Shaping a nanobody against a PqqD family protein

The target is a PqqD family protein from the Bacteroidota/Chlorobiota group, possibly a single domain of it. The site combines a strand edge, neighbouring helices and an acidic loop.

Target sequence: MMMRQFEVPGYAAVSDTGFVFLGNTGETFNMNELAKEIYEQFKLHKNTDDIFNYVLENYEVDRQTFERDFDDFINRLLSFGLVKEL

Our binder is a nanobody with three binding loops, CDR1 to CDR3, numbered sequentially along its chain.

Starting design: EVQLVESGGGLVQAGGSLRLFCAASGFAVRSYEMAWLRQAPGKRREWVALITMRGRTYYADSVKDRFTISRDNAKNTVSLQMNSLKPEDTAIYFCARHGFIGYKLWGQGTQVTVSS

Here is the predicted structure of the unmutated complex.
């Protein structure tokens, strides 16, 4: 089982309009409600296992589909510079 | 194969009502945030309404109190009830699945035309 941790850079913020943006570049990202919830948990330094289990317990999602989508989300966050891996 | 198909568009007089439907295949609508957007000729696509995974609903100010988004998990559909229609509601209406970042899957759209 792979336990991964991420941090949110200081220049990333949630705007008054609910978008996530990078203050250093001005880029904005339209995250859905679950994505914003997961992003807040990265800000709290929750590991991926804790977040994964939280979502499975609180949302009606297919486990295999969510596992793939969650991994893809993390990779996109890394590539956009919205998180850094610890 | 994942797919969204909109239906229910047409021509309607100002003040009238219309109900749009979005049929999803290849995934369960209950497991995603789903939205309606619209695009009038020569304008940018704008968000109209959304329904979250938990069933909470949100609306653009321009349609608030006139439009209602709903979801039928058993039929795997999302619908948009549009009341008190105005000519400025004329647009192609799209159903969309909201990915973690941005809208990831779109239908082909259904035309709504509101005449005065």
């Amino acid at each position: 089982m792979m336990m991964r941790q991420f941090e949110v850079p200081g220049y990333a913020a949630v705007s008054d309009t609910g978008f996530v943006f990078l203050g250093n570049t001005g880029e904005t990202f339209n995250m859905n409600e679950l994505a914003k919830e997961i992003y807040e948990q990265f800000k709290l330094h929750k590991n991926t296992d804790d977040i994964f289990n939280y979502v499975l317990e609180n949302y009606e999602v297919d486990r295999q589909t969510f596992e793939r989508d969650f991994d893809d989300f993390i990779n996109r966050l890394l590539s956009f510079g919205l998180v850094k891996e610890l | 194969e994942v797919q969204l198909v909109e239906s229910g568009g047409g021509l309607v007089q100002a003040g009238g009502s219309l109900r749009l439907f979005c049929a999803a295949s290849g995934f369960a609508v209950r497991s995603y945030e789903m939205a309606w957007l619209r695009q009038a000729p020569g304008k940018r696509r704008e968000w109209v309404a959304l329904i979250t995974m938990r069933g909470r609903t949100y609306y653009a100010d321009s349609v608030k109190d006139r439009f209602t988004i709903s979801r039928d998990n058993a039929k795997n559909t999302v619908s948009l009830q549009m009341n008190s229609l105005k000519p400025e509601d004329t647009a192609i209406y799209f159903c969309a699945r909201h990915g973690f970042i941005g809208y990831k899957l779109w239908g082909q759209g259904t035309q709504v035309t509101v005449s005065s």

Nothing here is measured: the structures are predictions, and each effect comes from comparing modelled interfaces. Each variant is made from, and judged against, the best design so far, which we call the parent sequence.

At the outset, CDR3 runs along the target's Asn30 to Asn32, while CDR1 and CDR2 reach the target's Glu33, Tyr59 and Glu60.

1. We begin in CDR2, changing arginine 54 to tyrosine, and predicted binding is sharply reduced. The arginine forms a salt bridge with the target's Glu37, and both hydrogen-bonds to and rests against its Tyr59. The variant has no reliable docked position, so we can only infer that a flexible, positive side chain suits this spot better than a neutral ring.

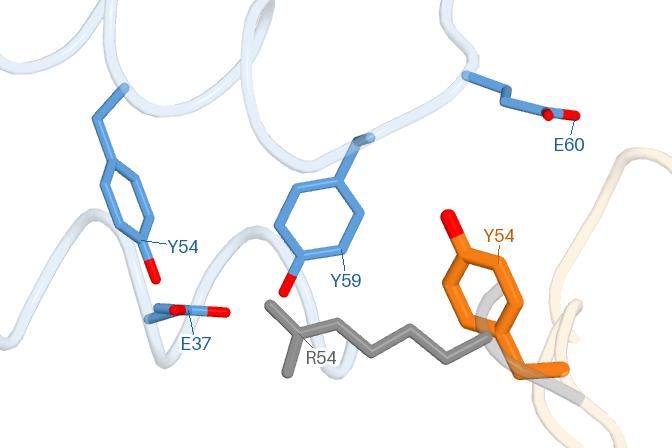
Binder arginine 54 to tyrosine near the target's Glu37, Tyr59 and Glu60, with the old side chain gray, the new one orange and target residues blue. Dashes in these pictures mark polar contacts in a single prediction; the text follows the consensus of the predictions, so the two can differ.

2. Swapping isoleucine 101 to arginine in CDR3 is predicted to weaken binding greatly. The isoleucine nestles against the target's Phe29, Phe73 and Phe80, and with arginine the model finds no convincing arrangement. A positive charge is probably unwelcome among those rings, especially beside the target's Arg76.

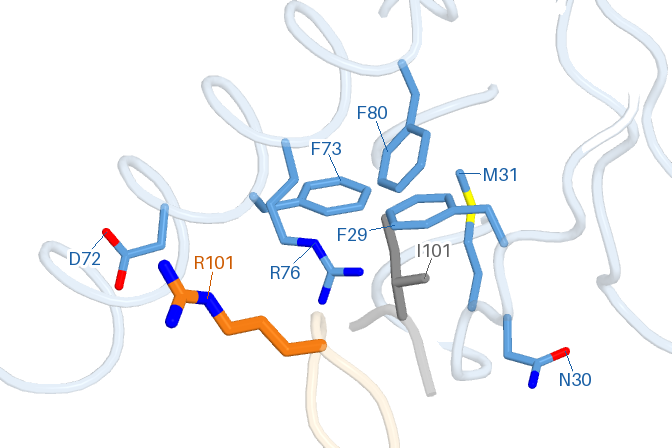
Binder isoleucine 101 to arginine, with the target's Phe29, Phe73, Arg76 and Phe80.

3. This variant combines arginine 30 to serine, glutamate 33 to aspartate, methionine 53 to serine and phenylalanine 100 to leucine, and is predicted to bind far worse. Its placement is uncertain. Serines cannot reproduce Arg30's salt bridge to the target's Glu60, or Met53's packing against the target's Leu34 and Tyr59, but we cannot blame any one swap.

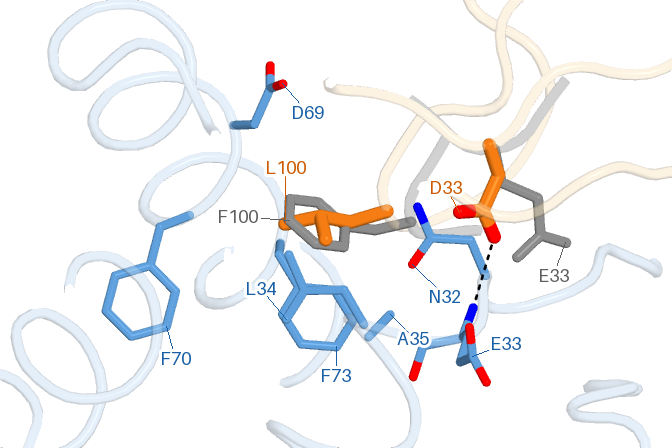
Binder phenylalanine 100 to leucine and glutamate 33 to aspartate, with the target's Asn32, Glu33, Leu34 and Phe73.

4. Changing phenylalanine 100 to tyrosine is predicted to destabilize the complex. This CDR3 ring sits among the target's Leu34, Ala35, Ile38, Phe66, Asp69 and Phe73. Tyrosine loses touch with Ile38, and elsewhere the binder's Arg54 loses its hydrogen bond to the target's Tyr59. The added hydroxyl may fit poorly in this mostly nonpolar pocket.

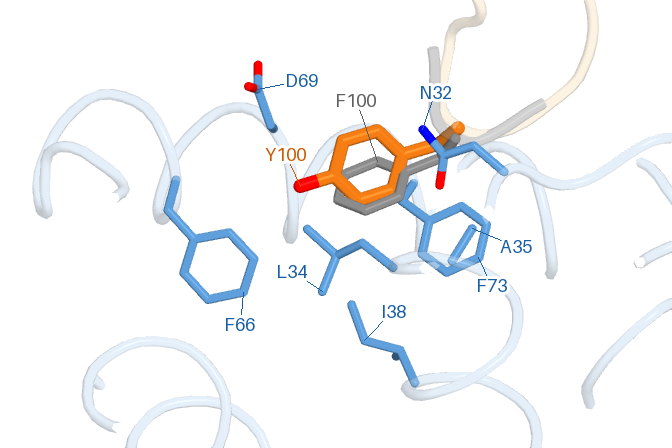
Binder phenylalanine 100 to tyrosine among the target's Leu34, Ile38, Phe66 and Phe73.

5. With glutamate 33 to leucine in CDR1, predicted binding is much reduced. The binder's glutamate lies against the target's Asn32 and hydrogen-bonds to the backbone of the target's own Glu33. Leucine cannot make that bond, and the variant docks unreliably. The bond seems worth the price of bringing like charges together.

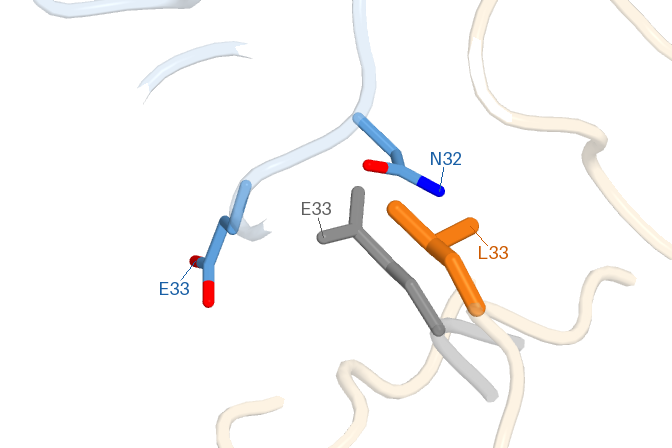
Binder glutamate 33 to leucine beside the target's Asn32 and Glu33.

6. Next comes phenylalanine 100 to methionine, which is predicted to bind worse. The backbone bond to the target's Asn32 survives, but contact with its Leu34 goes, and the binder's His98 leaves the target's Met31. Being nonpolar is apparently not enough here; shape may matter too.

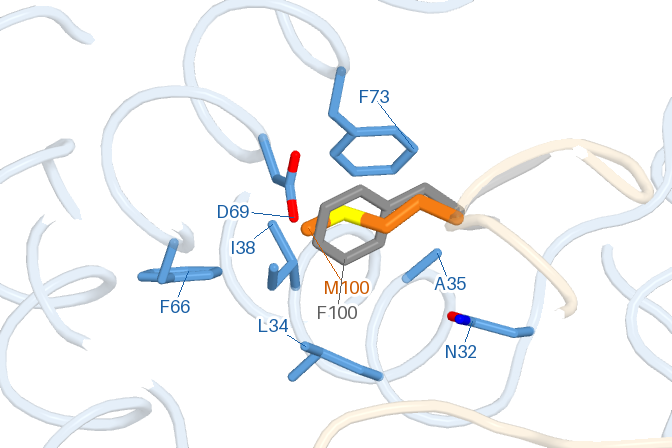
Binder phenylalanine 100 to methionine, with the target's Asn32, Leu34, Ile38 and Phe73.

7. For glycine 99 to aspartate in CDR3, predicted binding is essentially unchanged. Both residues bond to the target's Asn32 through their backbone, which may explain the tolerance. Elsewhere, the salt bridge to the target's Glu37 and the contact with its Phe29 drop away. We keep the parent sequence.

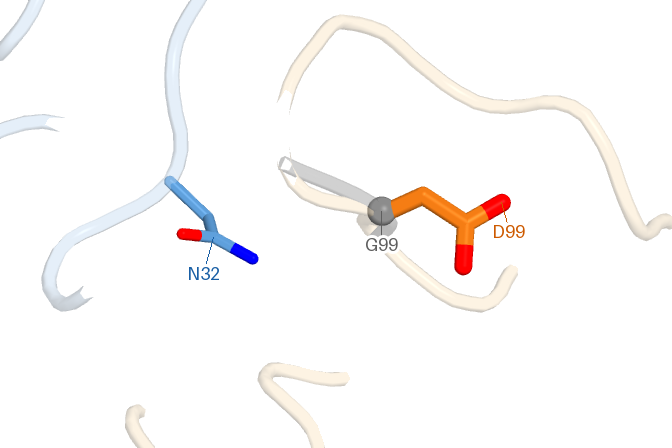
Binder glycine 99 to aspartate next to the target's Asn32.

8. Swapping tyrosine 32 to asparagine in CDR1 is predicted to strengthen binding. The tyrosine only grazes the target's Thr65 and Asp69, and the asparagine makes no consistent contact. The binder's Arg30 even stops packing against the target's Glu60, and its Arg54 loses the hydrogen bond to Tyr59, so the contacts do not explain the gain. This variant becomes the parent sequence.

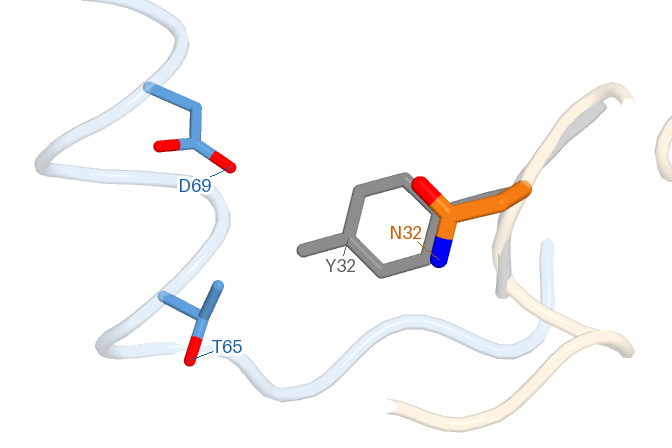
Binder tyrosine 32 to asparagine near the target's Thr65 and Asp69.

9. Together, glutamate 33 to histidine, arginine 54 to tyrosine, glycine 99 to leucine and phenylalanine 100 to leucine are predicted to destabilize the complex severely. No dependable binding geometry emerges. The set repeats the costly swap from variant 1 and removes the glutamate that bonds to the target's backbone; either could contribute.

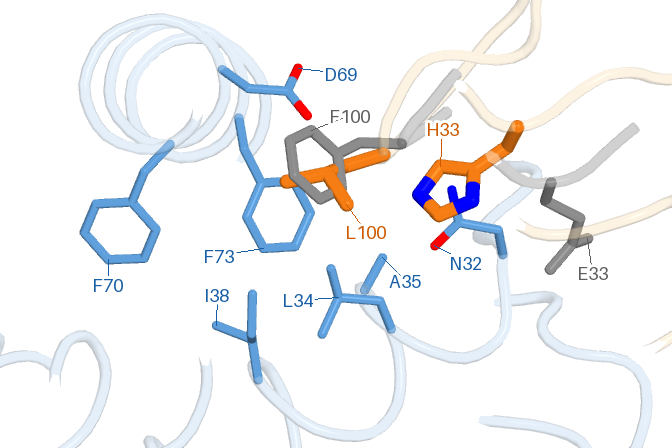
Binder phenylalanine 100 to leucine and glutamate 33 to histidine, with the target's Asn32, Leu34 and Phe73.

10. Pairing histidine 98 to tyrosine with lysine 104 to tryptophan in CDR3 is predicted to weaken binding greatly. His98 fits along the target's Asn30, Met31 and Asn32, hydrogen-bonding to both asparagines, while Lys104 merely sits near the like-charged target Arg76. Larger rings may crowd this edge, though the model cannot place the variant well enough to tell.

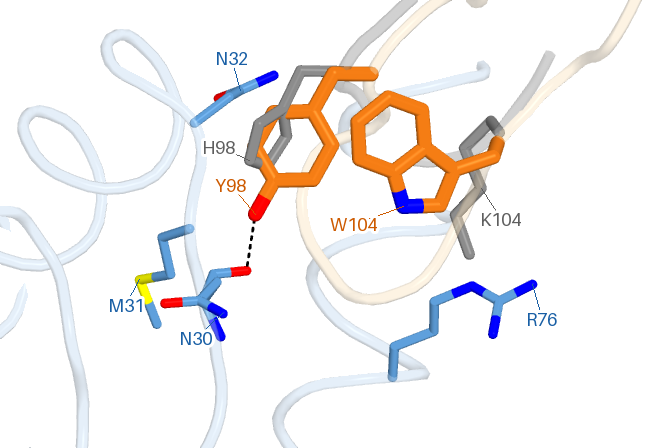
Binder histidine 98 to tyrosine and lysine 104 to tryptophan, with the target's Asn30, Asn32 and Arg76.

11. With serine 31 to glutamate and glycine 99 to phenylalanine, the nanobody is predicted to bind far worse. Ser31 hydrogen-bonds to the backbone of the target's Glu60, so a glutamate there might be repelled, and a ring at 99 might crowd the target's Asn32. Without a trustworthy structure, both remain guesses.

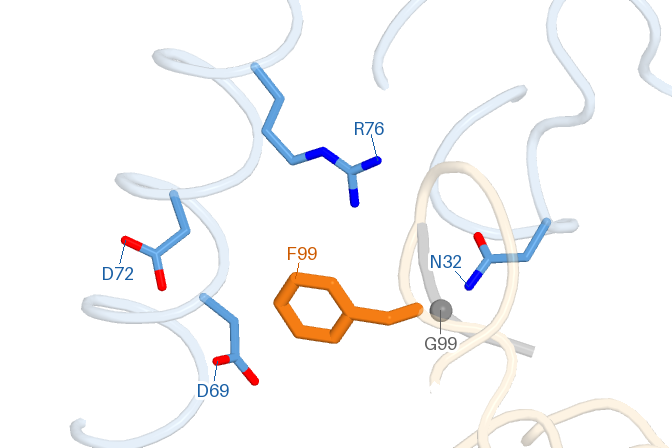
Binder glycine 99 to phenylalanine near the target's Asn32, Asp69 and Arg76.

12. Now we change serine 31 to isoleucine, arginine 56 to histidine, histidine 98 to proline and glycine 99 to glutamine, and predicted binding is steeply reduced. The docking is unresolved. Losing Arg56's salt bridge to the target's Glu33 could hurt, and proline could distort the CDR3 backbone where it meets the target's Asn32.

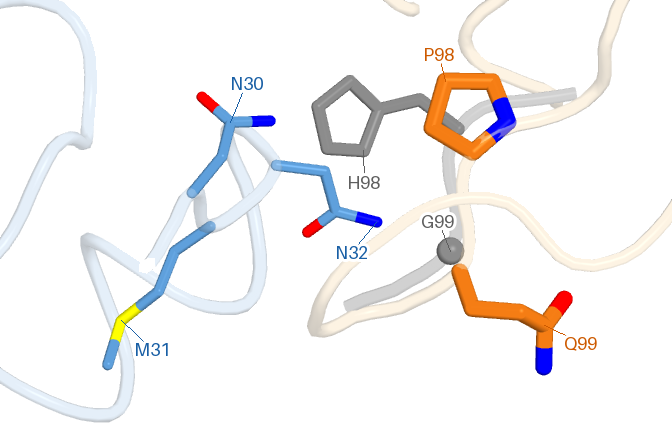
Binder histidine 98 to proline and glycine 99 to glutamine along the target's Asn30, Met31 and Asn32.

13. Combining serine 31 to histidine with arginine 54 to lysine is predicted to stabilize the complex. His31 lies against the target's Glu60, replacing the serine's hydrogen bond. Lys54 stays against the target's Tyr59 and trades the Glu37 salt bridge for a bond to the backbone of Asn58, so that bridge appears dispensable. We cannot divide the credit, and both swaps join the parent sequence.

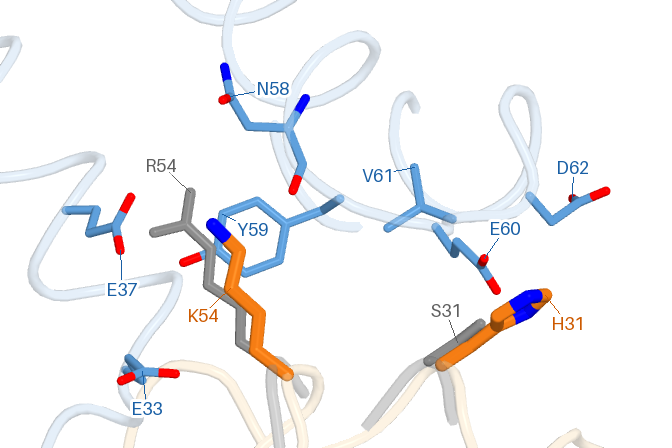
Binder arginine 54 to lysine and serine 31 to histidine, with the target's Glu37, Asn58, Tyr59 and Glu60.

14. The variant with threonine 52 to asparagine and phenylalanine 100 to methionine is predicted to bind much worse. In CDR2, Asn52 keeps the threonine's hydrogen bond to the target's Glu33 but not its packing, and Arg56's salt bridge to that residue disappears. Met100 misses the target's Leu34 and Ile38. Both regions seem to loosen.

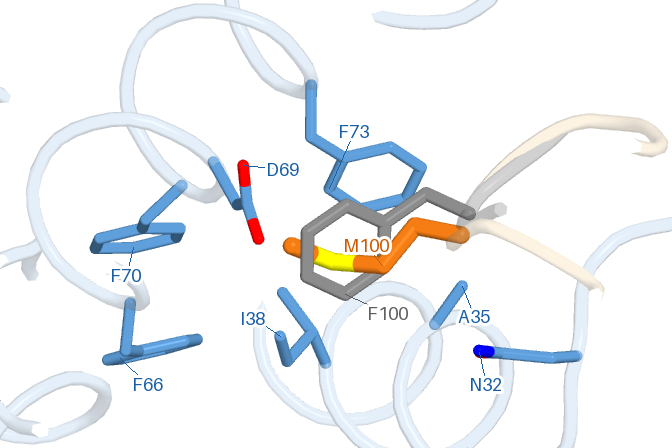
Binder phenylalanine 100 to methionine, with the target's Ala35, Ile38, Phe66 and Phe73.

15. With methionine 53 to isoleucine, phenylalanine 100 to leucine, glycine 102 to aspartate and lysine 104 to aspartate, predicted binding is improved. Ile53 still covers the target's Leu34 and Tyr59. Leu100 gives up the target's Ile38 and Phe66 but, unlike methionine, retains Leu34. Asp102 adds contact with the target's Phe29 and another bond to the Asn30 backbone, while Asp104 removes a positive charge near the target's Arg76. Any of these may help, and all four enter the parent sequence.

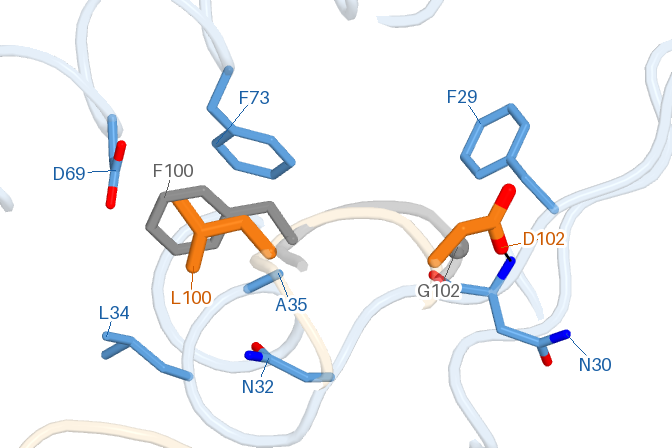
Binder phenylalanine 100 to leucine and glycine 102 to aspartate, with the target's Phe29, Asn30, Leu34 and Phe73.

16. Changing glutamate 33 to tyrosine is predicted to weaken binding considerably. The ring touches the target's Asn32, Glu33 and Leu34, but its hydrogen bond goes to the backbone of Leu34 instead of Glu33. The binder's Thr52 also loses its hold on the target's Glu33. As with leucine here, a precise polar fit is probably lost, and extra packing does not compensate.

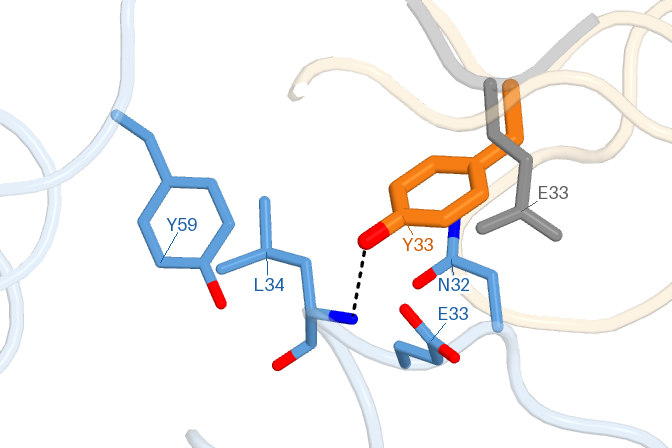
Binder glutamate 33 to tyrosine beside the target's Asn32, Glu33 and Leu34.

17. Arginine 30 to leucine, glutamate 33 to arginine, glycine 99 to proline and aspartate 102 to glycine are together predicted to destabilize the complex badly. The variant finds no credible placement. It sacrifices the salt bridge to the target's Glu60, reverses the charge at binder position 33 and constrains the CDR3 backbone, so several causes are plausible.

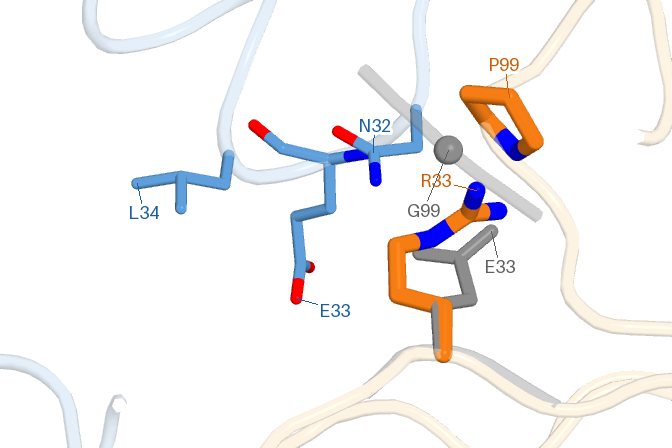
Binder glutamate 33 to arginine and glycine 99 to proline, overlaid on the parent's pose near the target's Asn32, Glu33 and Leu34.

18. For threonine 52 to serine, glycine 99 to histidine, isoleucine 101 to valine and aspartate 102 to histidine, predicted binding is greatly reduced. Serine and valine offer less surface to the target's Glu33 and aromatic patch, respectively, and the histidines add bulk beside its Asn30 and Asn32. The docking is too uncertain to say which matters.

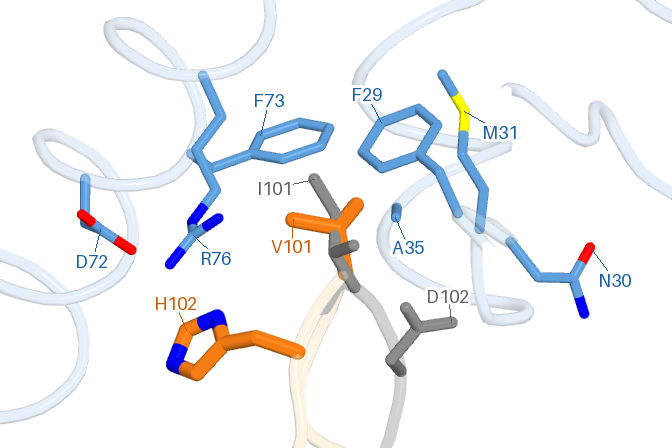
Binder isoleucine 101 to valine and aspartate 102 to histidine, with the target's Phe29, Asn30, Phe73 and Arg76.

The best design is variant 15, which also carries the swaps from variants 8 and 13. Its interface is confidently modelled, and it is predicted to bind far better than the starting design.

Final design: EVQLVESGGGLVQAGGSLRLFCAASGFAVRHNEMAWLRQAPGKRREWVALITIKGRTYYADSVKDRFTISRDNAKNTVSLQMNSLKPEDTAIYFCARHGLIDYDLWGQGTQVTVSS

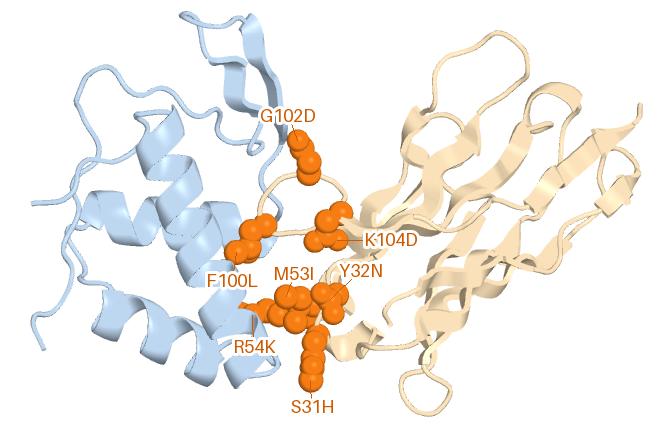
The whole final complex, with the target pale blue, the binder pale orange and side chains that differ from the start as orange spheres.

So what does this target want? The predictions favor a CDR3 whose backbone bonds to the target's Asn30 and Asn32, with histidine at binder position 98, leucine or phenylalanine at 100, and isoleucine at 101 against the target's Phe29 and Phe73. Glycine or aspartate serves at 99, and the best design has aspartate at 102 and 104.

In the other loops, they favor Glu33 and Thr52 to hold the target's Glu33, a nonpolar residue at 53 over its Leu34, and a flexible positive side chain at 54 against its Tyr59. Arg30 and His31 meet the target's loop from Glu60 to Asp62, and asparagine is preferred to tyrosine at binder position 32.

They argue against leucine or tyrosine at binder position 33, tyrosine at 54, tyrosine or methionine at 100, and arginine at 101. Proline or bulky residues at 98 and 99 also look risky, though those appear only alongside other swaps.